Our target is a DUF190 domain-containing protein from an unclassified Acinetobacter, possibly just one domain of it: MQGYQITFYSQLSVTQEGIPIHRWLLDVAKKMNLRGATVVNGREGLDHRGKFHSAGFFEMVDQPVLIQFILTAQESEQLFAYLKEIELELFYVKLDVEFGVIGSGE

We start from this 80-residue minibinder: SPRKTIAELKEGFAEVVREIYSYALRQARARGRPLPPREEIAEGLIDLYFKQNGVDEEHEPEFLAVFQRVVAEVDAEAAQ

Here is the predicted structure of the unmutated complex.
């Protein structure tokens, strides 16, 4: 199948609507019946503003977090339309990908 | 976004505390380093959560209580 790998970049301490943003994004995926989402915890990172996330008070506790989706073009349009509607500000990378399941015949 | 109630915000905060403290505990064990003082973790999480979610500082005692409860739960689970 053709689609997109979409990666959102955040930190463990960031919230949306009062809950951890990675949990919130997974809830959105569930509500929209989106194809697979994965949370990846990073060791260290420099965000899109050039800020280290492992510095200072939170060096040990505020882990970088990536939330990855593998979506069709239609699912991607649905997700971004919703995120734009609620004015979410979150750094992302969108890559063209081919995806599938070995052994399914699809 | 719809405004959350204090009860809902306390539930969300409990989730934040659980995620952060569990991670910090695992890192402390893996690195052989002590956790930051709980007071510093609590103060930092409360300040950040209140700023992100527009919580008035008058509610700080309630959120500190949530922090202490969740930390105790995580500590007990880790001791098993």
């Amino acid at each position: 199948m053709q689609g997109y790998q979409i990666t959102f970049y955040s930190q463990l301490s960031v919230t949306q609507e009062g809950i951890p943003i990675h949990r919130w994004l997974l809830d959105v995926a569930k509500k929209m019946n989106l194809r697979g989402a994965t949370v990846v915890n990073g060791r260290e990172g420099l965000d899109h503003r050039g800020k280290f996330h492992s510095a200072g008070f939170f060096e040990m506790v505020d882990q970088p977090v990536l939330i990855q989706f593998i979506l069709t073009a239609q699912e991607s349009e649905q997700l971004f339309a919703y995120l734009k509607e609620i004015e979410l500000e979150l750094f992302y990378v969108k890559l063209d990908v081919e995806f599938g399941v070995i052994g399914s015949g699809e | 976004s719809p405004r959350k109630t204090i009860a809902e915000l306390k539930e969300g905060f409990a989730e934040v505390v659980r995620e952060i403290y569990s991670y910090a505990l695992r890192q402390a064990r893996a690195r052989g380093r002590p956790l930051p003082p709980r007071e510093e973790i609590a103060e930092g999480l409360i300040d950040l959560y209140f700023k992100q979610n527009g919580v008035d500082e008058e509610h700080e005692p309630e959120f500190l209580a949530v922090f202490q409860r969740v930390v105790a739960e995580v500590d007990a689970e880790a001791a098993q």

The site is built largely from two target loops and their neighbours, one stretch running from L12 to R23 and the other from F57 to Q63. The binder's first helix lies against target L12, S13, P20, V61 and Q63. Its second helix meets target F58 and hydrogen-bonds to S13, T15 and G18.

Every structure and outcome we will see is computed, not measured. Each step edits the binder that is best so far, which we will call the current lead.

## Step 1: L9Q and Y49N

Together, L9Q and Y49N are predicted to be harmful, so we keep the starting design. Binder L9, in the first helix, only grazes target G18. Y49, in the second, rests on target T15 and G18 and hydrogen-bonds to the G18 backbone. The variant cannot be placed reliably. Shortening the tyrosine is the natural suspect, but this step cannot separate the edits.

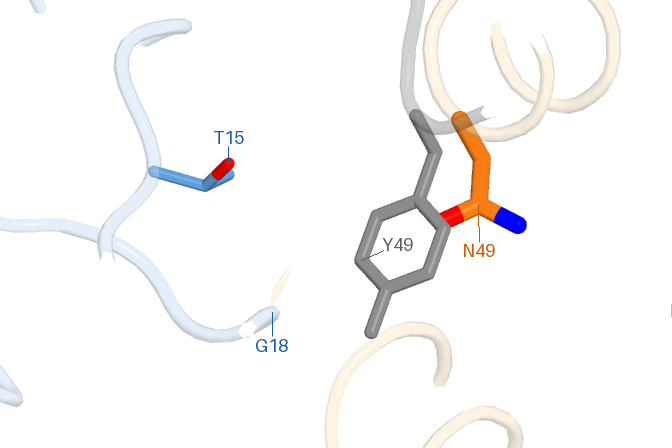
Binder Y49N beside target T15 and G18, with the old side chain gray, the new one orange and the target's residues blue. Dashes in these pictures mark polar contacts in a single prediction; the text counts only contacts that most of the models share.

## Step 2: A24I and P36G

Next come A24I and P36G, a pair also predicted to be harmful. Binder A24, in the first helix, sits against target V61, while the loop residue P36 brushes target M60. No dependable arrangement emerges afterwards. Isoleucine may crowd a small space, or glycine may loosen the loop.

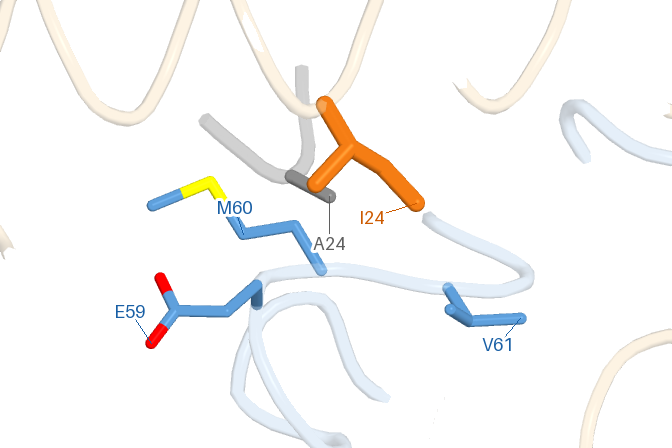
Binder A24I near target E59, M60 and V61.

## Step 3: A28G

A28G is predicted to be harmless but no improvement, so we leave it behind. This first-helix alanine makes only glancing contact with target M60, and glycine makes none that lasts. The methyl group apparently contributes little.

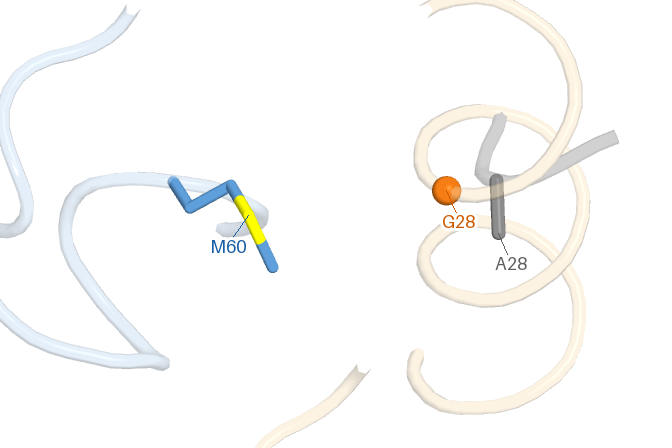
Binder A28G beside target M60.

## Step 4: E15K and A24L

The prediction for E15K with A24L is harmful. In the first helix, binder E15 lies on target P20 and A24 on target V61; the variant has no trustworthy placement. Lysine might be repelled by target R23. Both attempts to enlarge A24 have now fared worse, although each came with another edit.

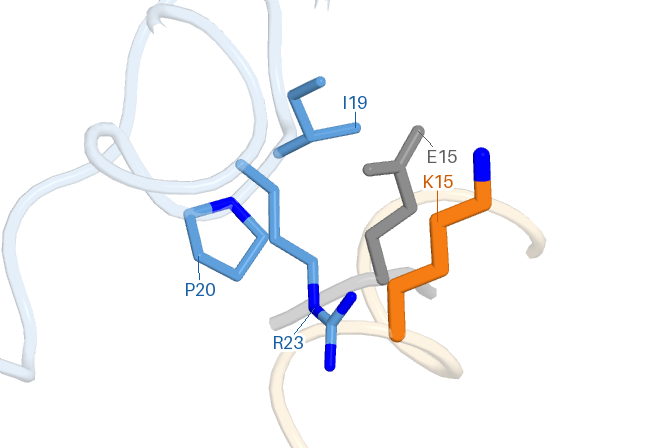
Binder E15K with target I19, P20 and R23.

## Step 5: E19D

E19D is predicted to be helpful and gives us a new lead. The binder's glutamate, in the first helix, leans on target L12. Aspartate keeps the charge but is one carbon shorter, and it hydrogen-bonds to target H22 instead. Binder I20 and I41 also pick up contact with target M60. The shorter reach probably puts the carboxylate where histidine can use it.

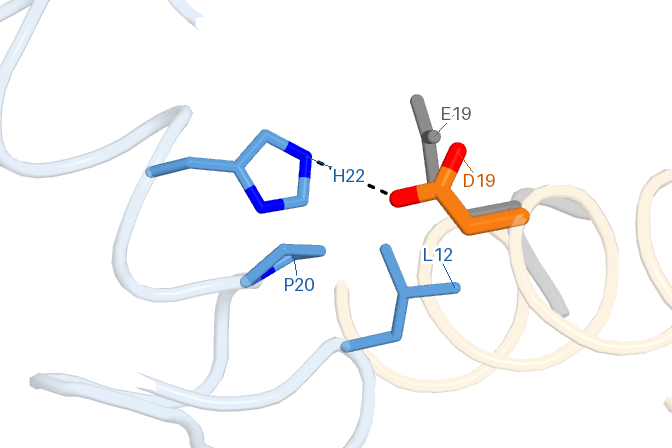
Binder E19D among target L12, P20 and H22.

## Step 6: I20R

Next door, I20R is predicted to be very harmful. Binder I20 nestles among target L12, S13, M60 and V61, and with arginine there the complex becomes uncertain. A long, charged side chain is likely a poor match for this close, mostly nonpolar setting.

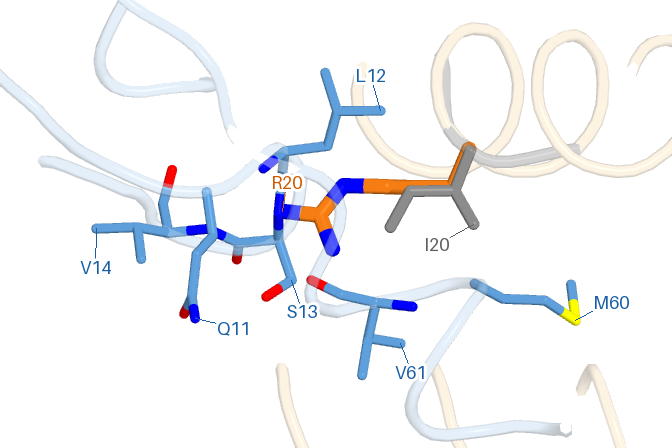
Binder I20R, laid onto the earlier design's pose, among target L12, S13, M60 and V61.

## Step 7: Y23E and L48K

Combining Y23E with L48K is predicted to be helpful, and both join the current lead. In the first helix, binder Y23 touches target L12 and hydrogen-bonds to Q63. Glutamate gives up that bond but lies against target L12, V61 and Q63. In the second helix, L48 rests on target V61, whereas lysine hydrogen-bonds to target S13, touches F58 and forms a salt bridge with D62.

The binder shifts, losing contacts with target M60 while its P36 and P37 settle on target F57. The new charge pair is an attractive explanation, but neither edit is tested alone.

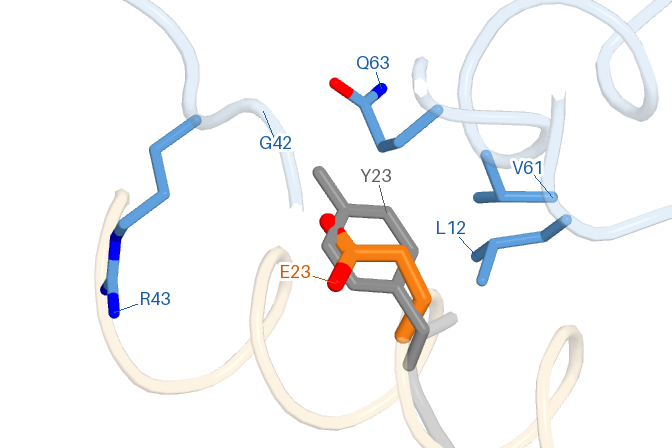
Binder Y23E with target L12, R43, V61 and Q63.

## Step 8: P36A

P36A is predicted to be harmful. The binder's loop proline sits on target F57, while alanine merely skims target M60. Binder P37 and E40 lose F57 too, and A24 leaves target V61. Proline's rigid ring may hold this region in a shape that suits the aromatic side chain.

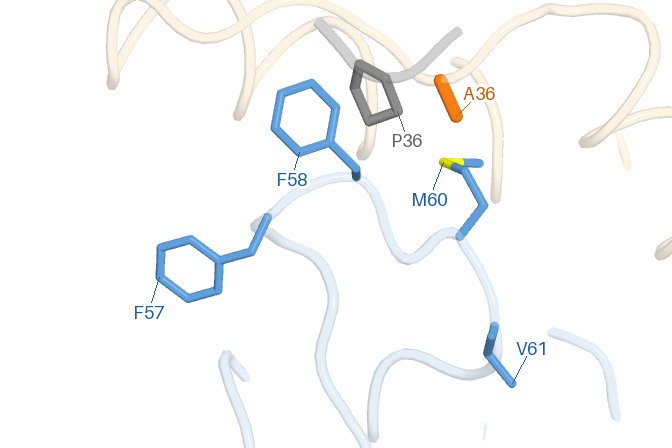
Binder P36A near target F57, F58, M60 and V61.

## Step 9: E40L

For E40L, the predicted effect is strongly harmful. Binder E40, in the second helix, lies against target F57, and the leucine variant finds no convincing placement. Leucine ordinarily suits a phenylalanine neighbour, so the contacts do not explain this result.

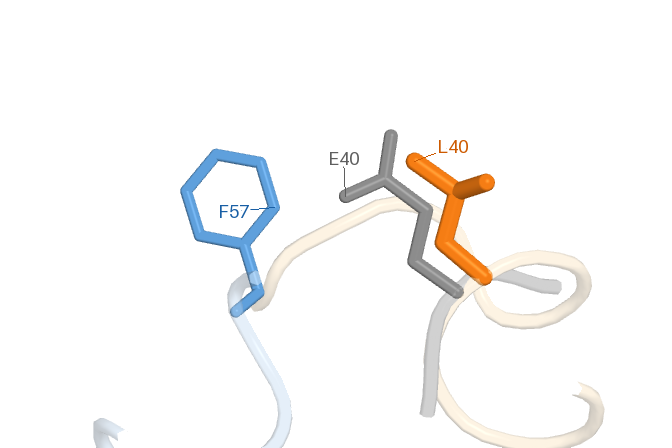
Binder E40L, overlaid on the earlier design's pose, beside target F57.

## Step 10: L45H and Q52D

L45H and Q52D together are predicted to be very harmful. Both sit in the second helix, where binder L45 meets target F58. Q52 touches target V14 and hydrogen-bonds to the S13 and T15 backbone and the T15 side chain. The variant's position is unresolved. Aspartate is shorter and lacks glutamine's hydrogen-bond donor, while histidine makes a greasy contact more polar; either could be responsible.

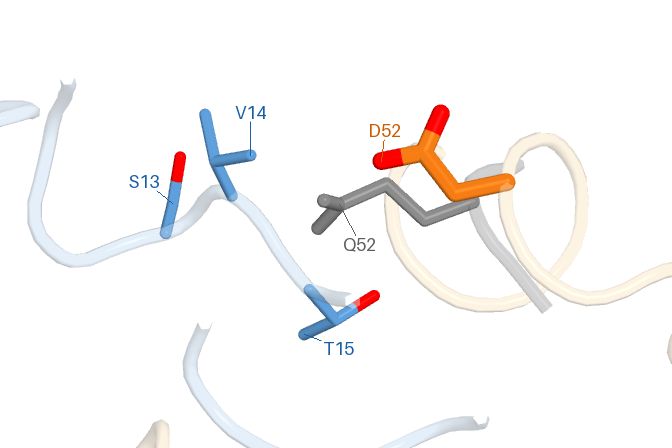
Binder Q52D against target S13, V14 and T15.

## Step 11: Y49N

Now Y49N returns alone, and it is predicted to be severely harmful. The binder's tyrosine covers target T15 and G18 and bonds to the G18 backbone; without it, no reliable complex emerges. This time we can blame the one edit. Asparagine can make hydrogen bonds, but presumably lacks the necessary reach and ring surface.

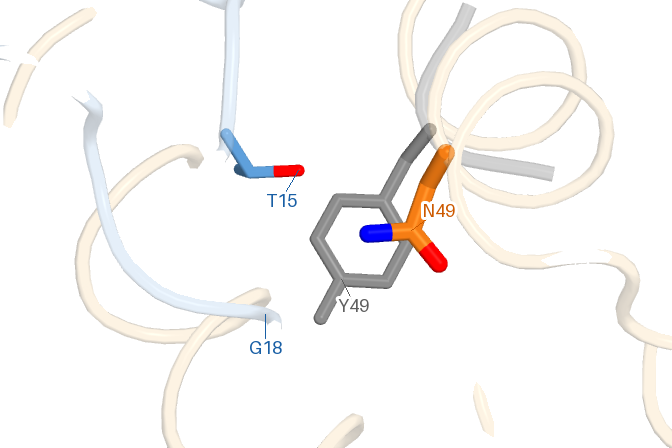
Binder Y49N next to target T15 and G18.

## Step 12: G44A and Q52R

Pairing G44A with Q52R is also predicted to be very harmful. Binder G44, in the second helix, scarcely reaches target F58, while Q52 bonds to target S13 and T15. We get no dependable view of the new contacts. Arginine may be too long for glutamine's place, though the added methyl at position 44 could also interfere.

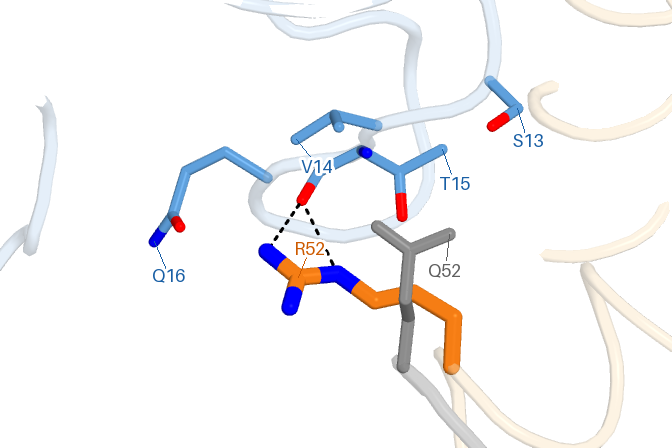
Binder Q52R alongside target S13, V14, T15 and Q16.

## Step 13: E15L

E15L is predicted to be helpful, and we carry it forward. Where the binder's glutamate touches only target P20, leucine spreads across I19, P20 and R23. A nonpolar side chain plausibly suits this patch, including the carbon stem of the arginine.

The binder shifts again. Its D19 gains a salt bridge with target R23 and its E23 a hydrogen bond to target Q63, while some contacts with target V61 and F57 disappear.

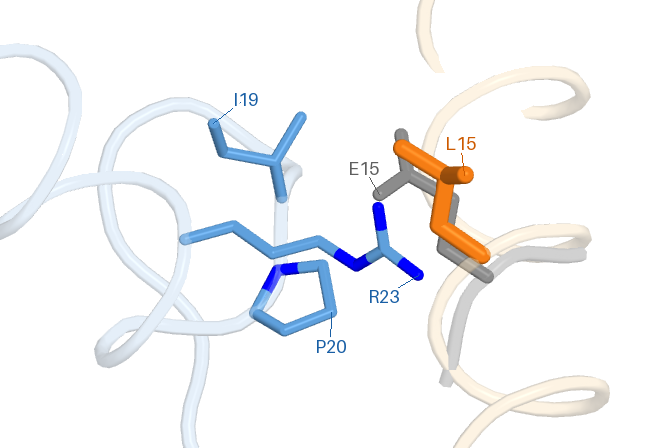
Binder E15L with target I19, P20 and R23.

## Step 14: N53H

At the next position, N53H is predicted to be strongly harmful. Binder N53, in the second helix, hydrogen-bonds to target T15 and the G18 backbone. Histidine keeps only the T15 bond. Elsewhere, binder D19, L45 and Y49 lose their packing against target H22, V61 and T15, respectively, suggesting that the larger ring disturbs the wider fit.

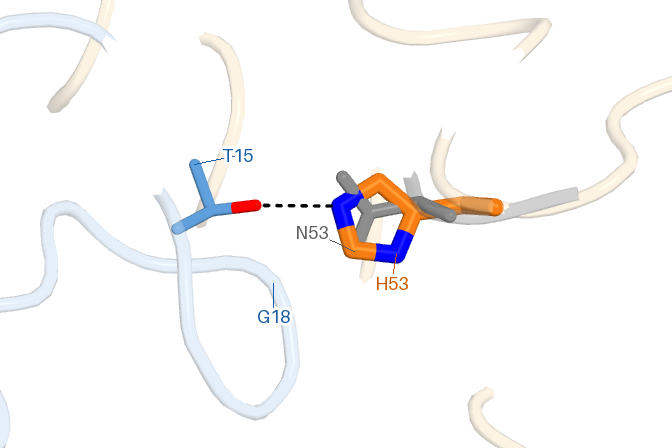
Binder N53H beside target T15 and G18.

## Step 15: N53T

N53T is predicted to be harmful too, though less so. Threonine just brushes target T15 and G18 and bonds to neither. Added contacts from binder I20 and Q52 evidently do not compensate. Taken together, these variants suggest that asparagine offers enough reach without excess bulk.

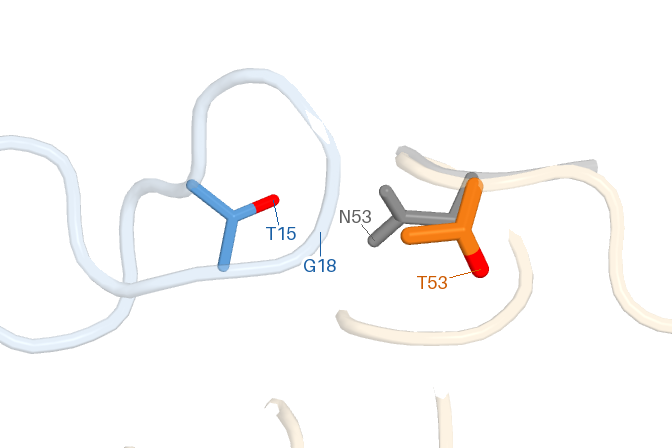
Binder N53T beside target T15 and G18.

## Step 16: F13W and V16T

F13W with V16T is predicted to be harmless, with no real gain, so the current lead stands. In the first helix, binder position 13 only grazes target G18 with either ring. V16 rests on target P20, while threonine lightly touches L12, T15 and P20. Binder E23 loses its bond to target Q63, with little apparent net cost.

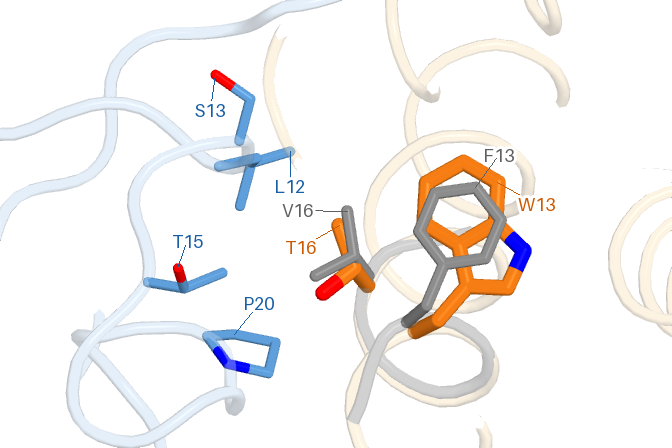
Binder V16T and F13W near target L12, S13, T15 and P20.

## Step 17: K4L and I20T

The prediction for K4L with I20T is helpful, and both enter the current lead. Binder position 4, in a loop, touches target E17 before and after. T20 keeps isoleucine's contacts with target L12 and S13 but lets go of M60. Binder V16 gains target S13, and A24 and I41 gain target V61, while the bonds from binder E23 to target Q63 and binder N53 to target G18 disappear.

Threonine, unlike arginine, is compact and uncharged, and may let its neighbours settle closer. Still, we cannot divide the credit between the edits.

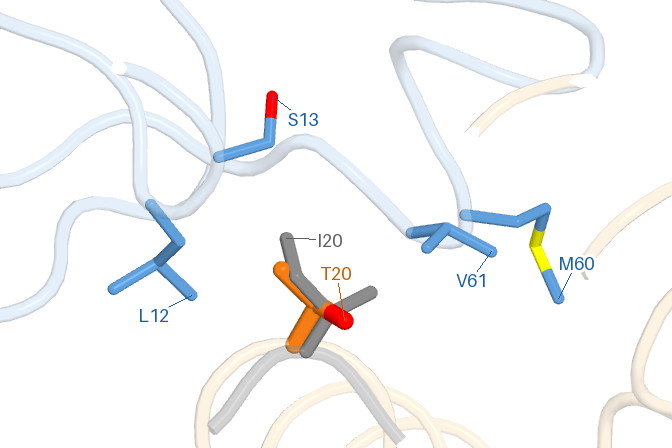
Binder I20T among target L12, S13, M60 and V61.

## Step 18: Q27L and A72G

Q27L and A72G are predicted to be harmless, leaving things about level, and neither is kept. Binder Q27, in the first helix, skims target R43 and Q63, and leucine makes fuller contact with Q63. Position 72, in the third helix, has no lasting target contact either way.

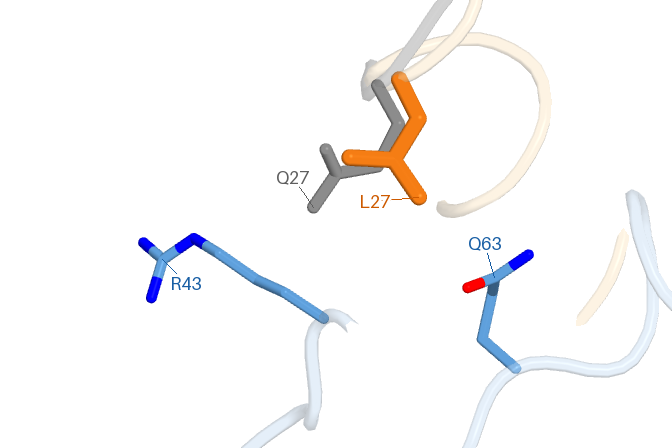
Binder Q27L near target R43 and Q63.

## What this target wants

The overall best design comes from step 17, carries K4L, E15L, E19D, I20T, Y23E and L48K, and is predicted to be far better than the start: SPRLTIAELKEGFALVVRDTYSEALRQARARGRPLPPREEIAEGLIDKYFKQNGVDEEHEPEFLAVFQRVVAEVDAEAAQ

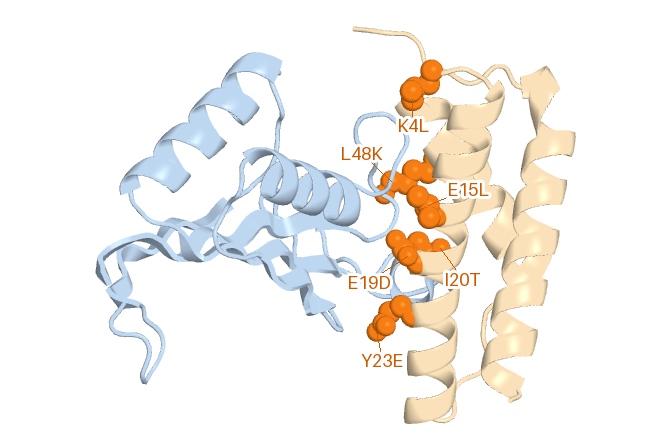
The whole final complex, with the target pale blue, the binder pale orange and side chains that differ from the start as orange spheres.

Its interface is modelled with confidence. On the binder's second helix, the predictions favor side chains that reach the target's S13 to G18 loop and hydrogen-bond to it: tyrosine at 49, asparagine at 53 and, judging from paired edits, glutamine at 52. Lysine at 48, adopted along with glutamate at 23, pairs with target D62.

On the first helix, they favor leucine at 15 over target I19 and P20, aspartate at 19 facing target H22 and R23, and a compact, uncharged residue at 20. Nonpolar binder A24, I41 and L45 surround target V61. Proline at 36 and glutamate at 40 each fare better than the replacement tried.

The predictions argue against arginine at 20, leucine at 40 and, less certainly, extra bulk at 24. Above all, they favor preserving the length and hydrogen-bonding groups of binder Y49, Q52 and N53.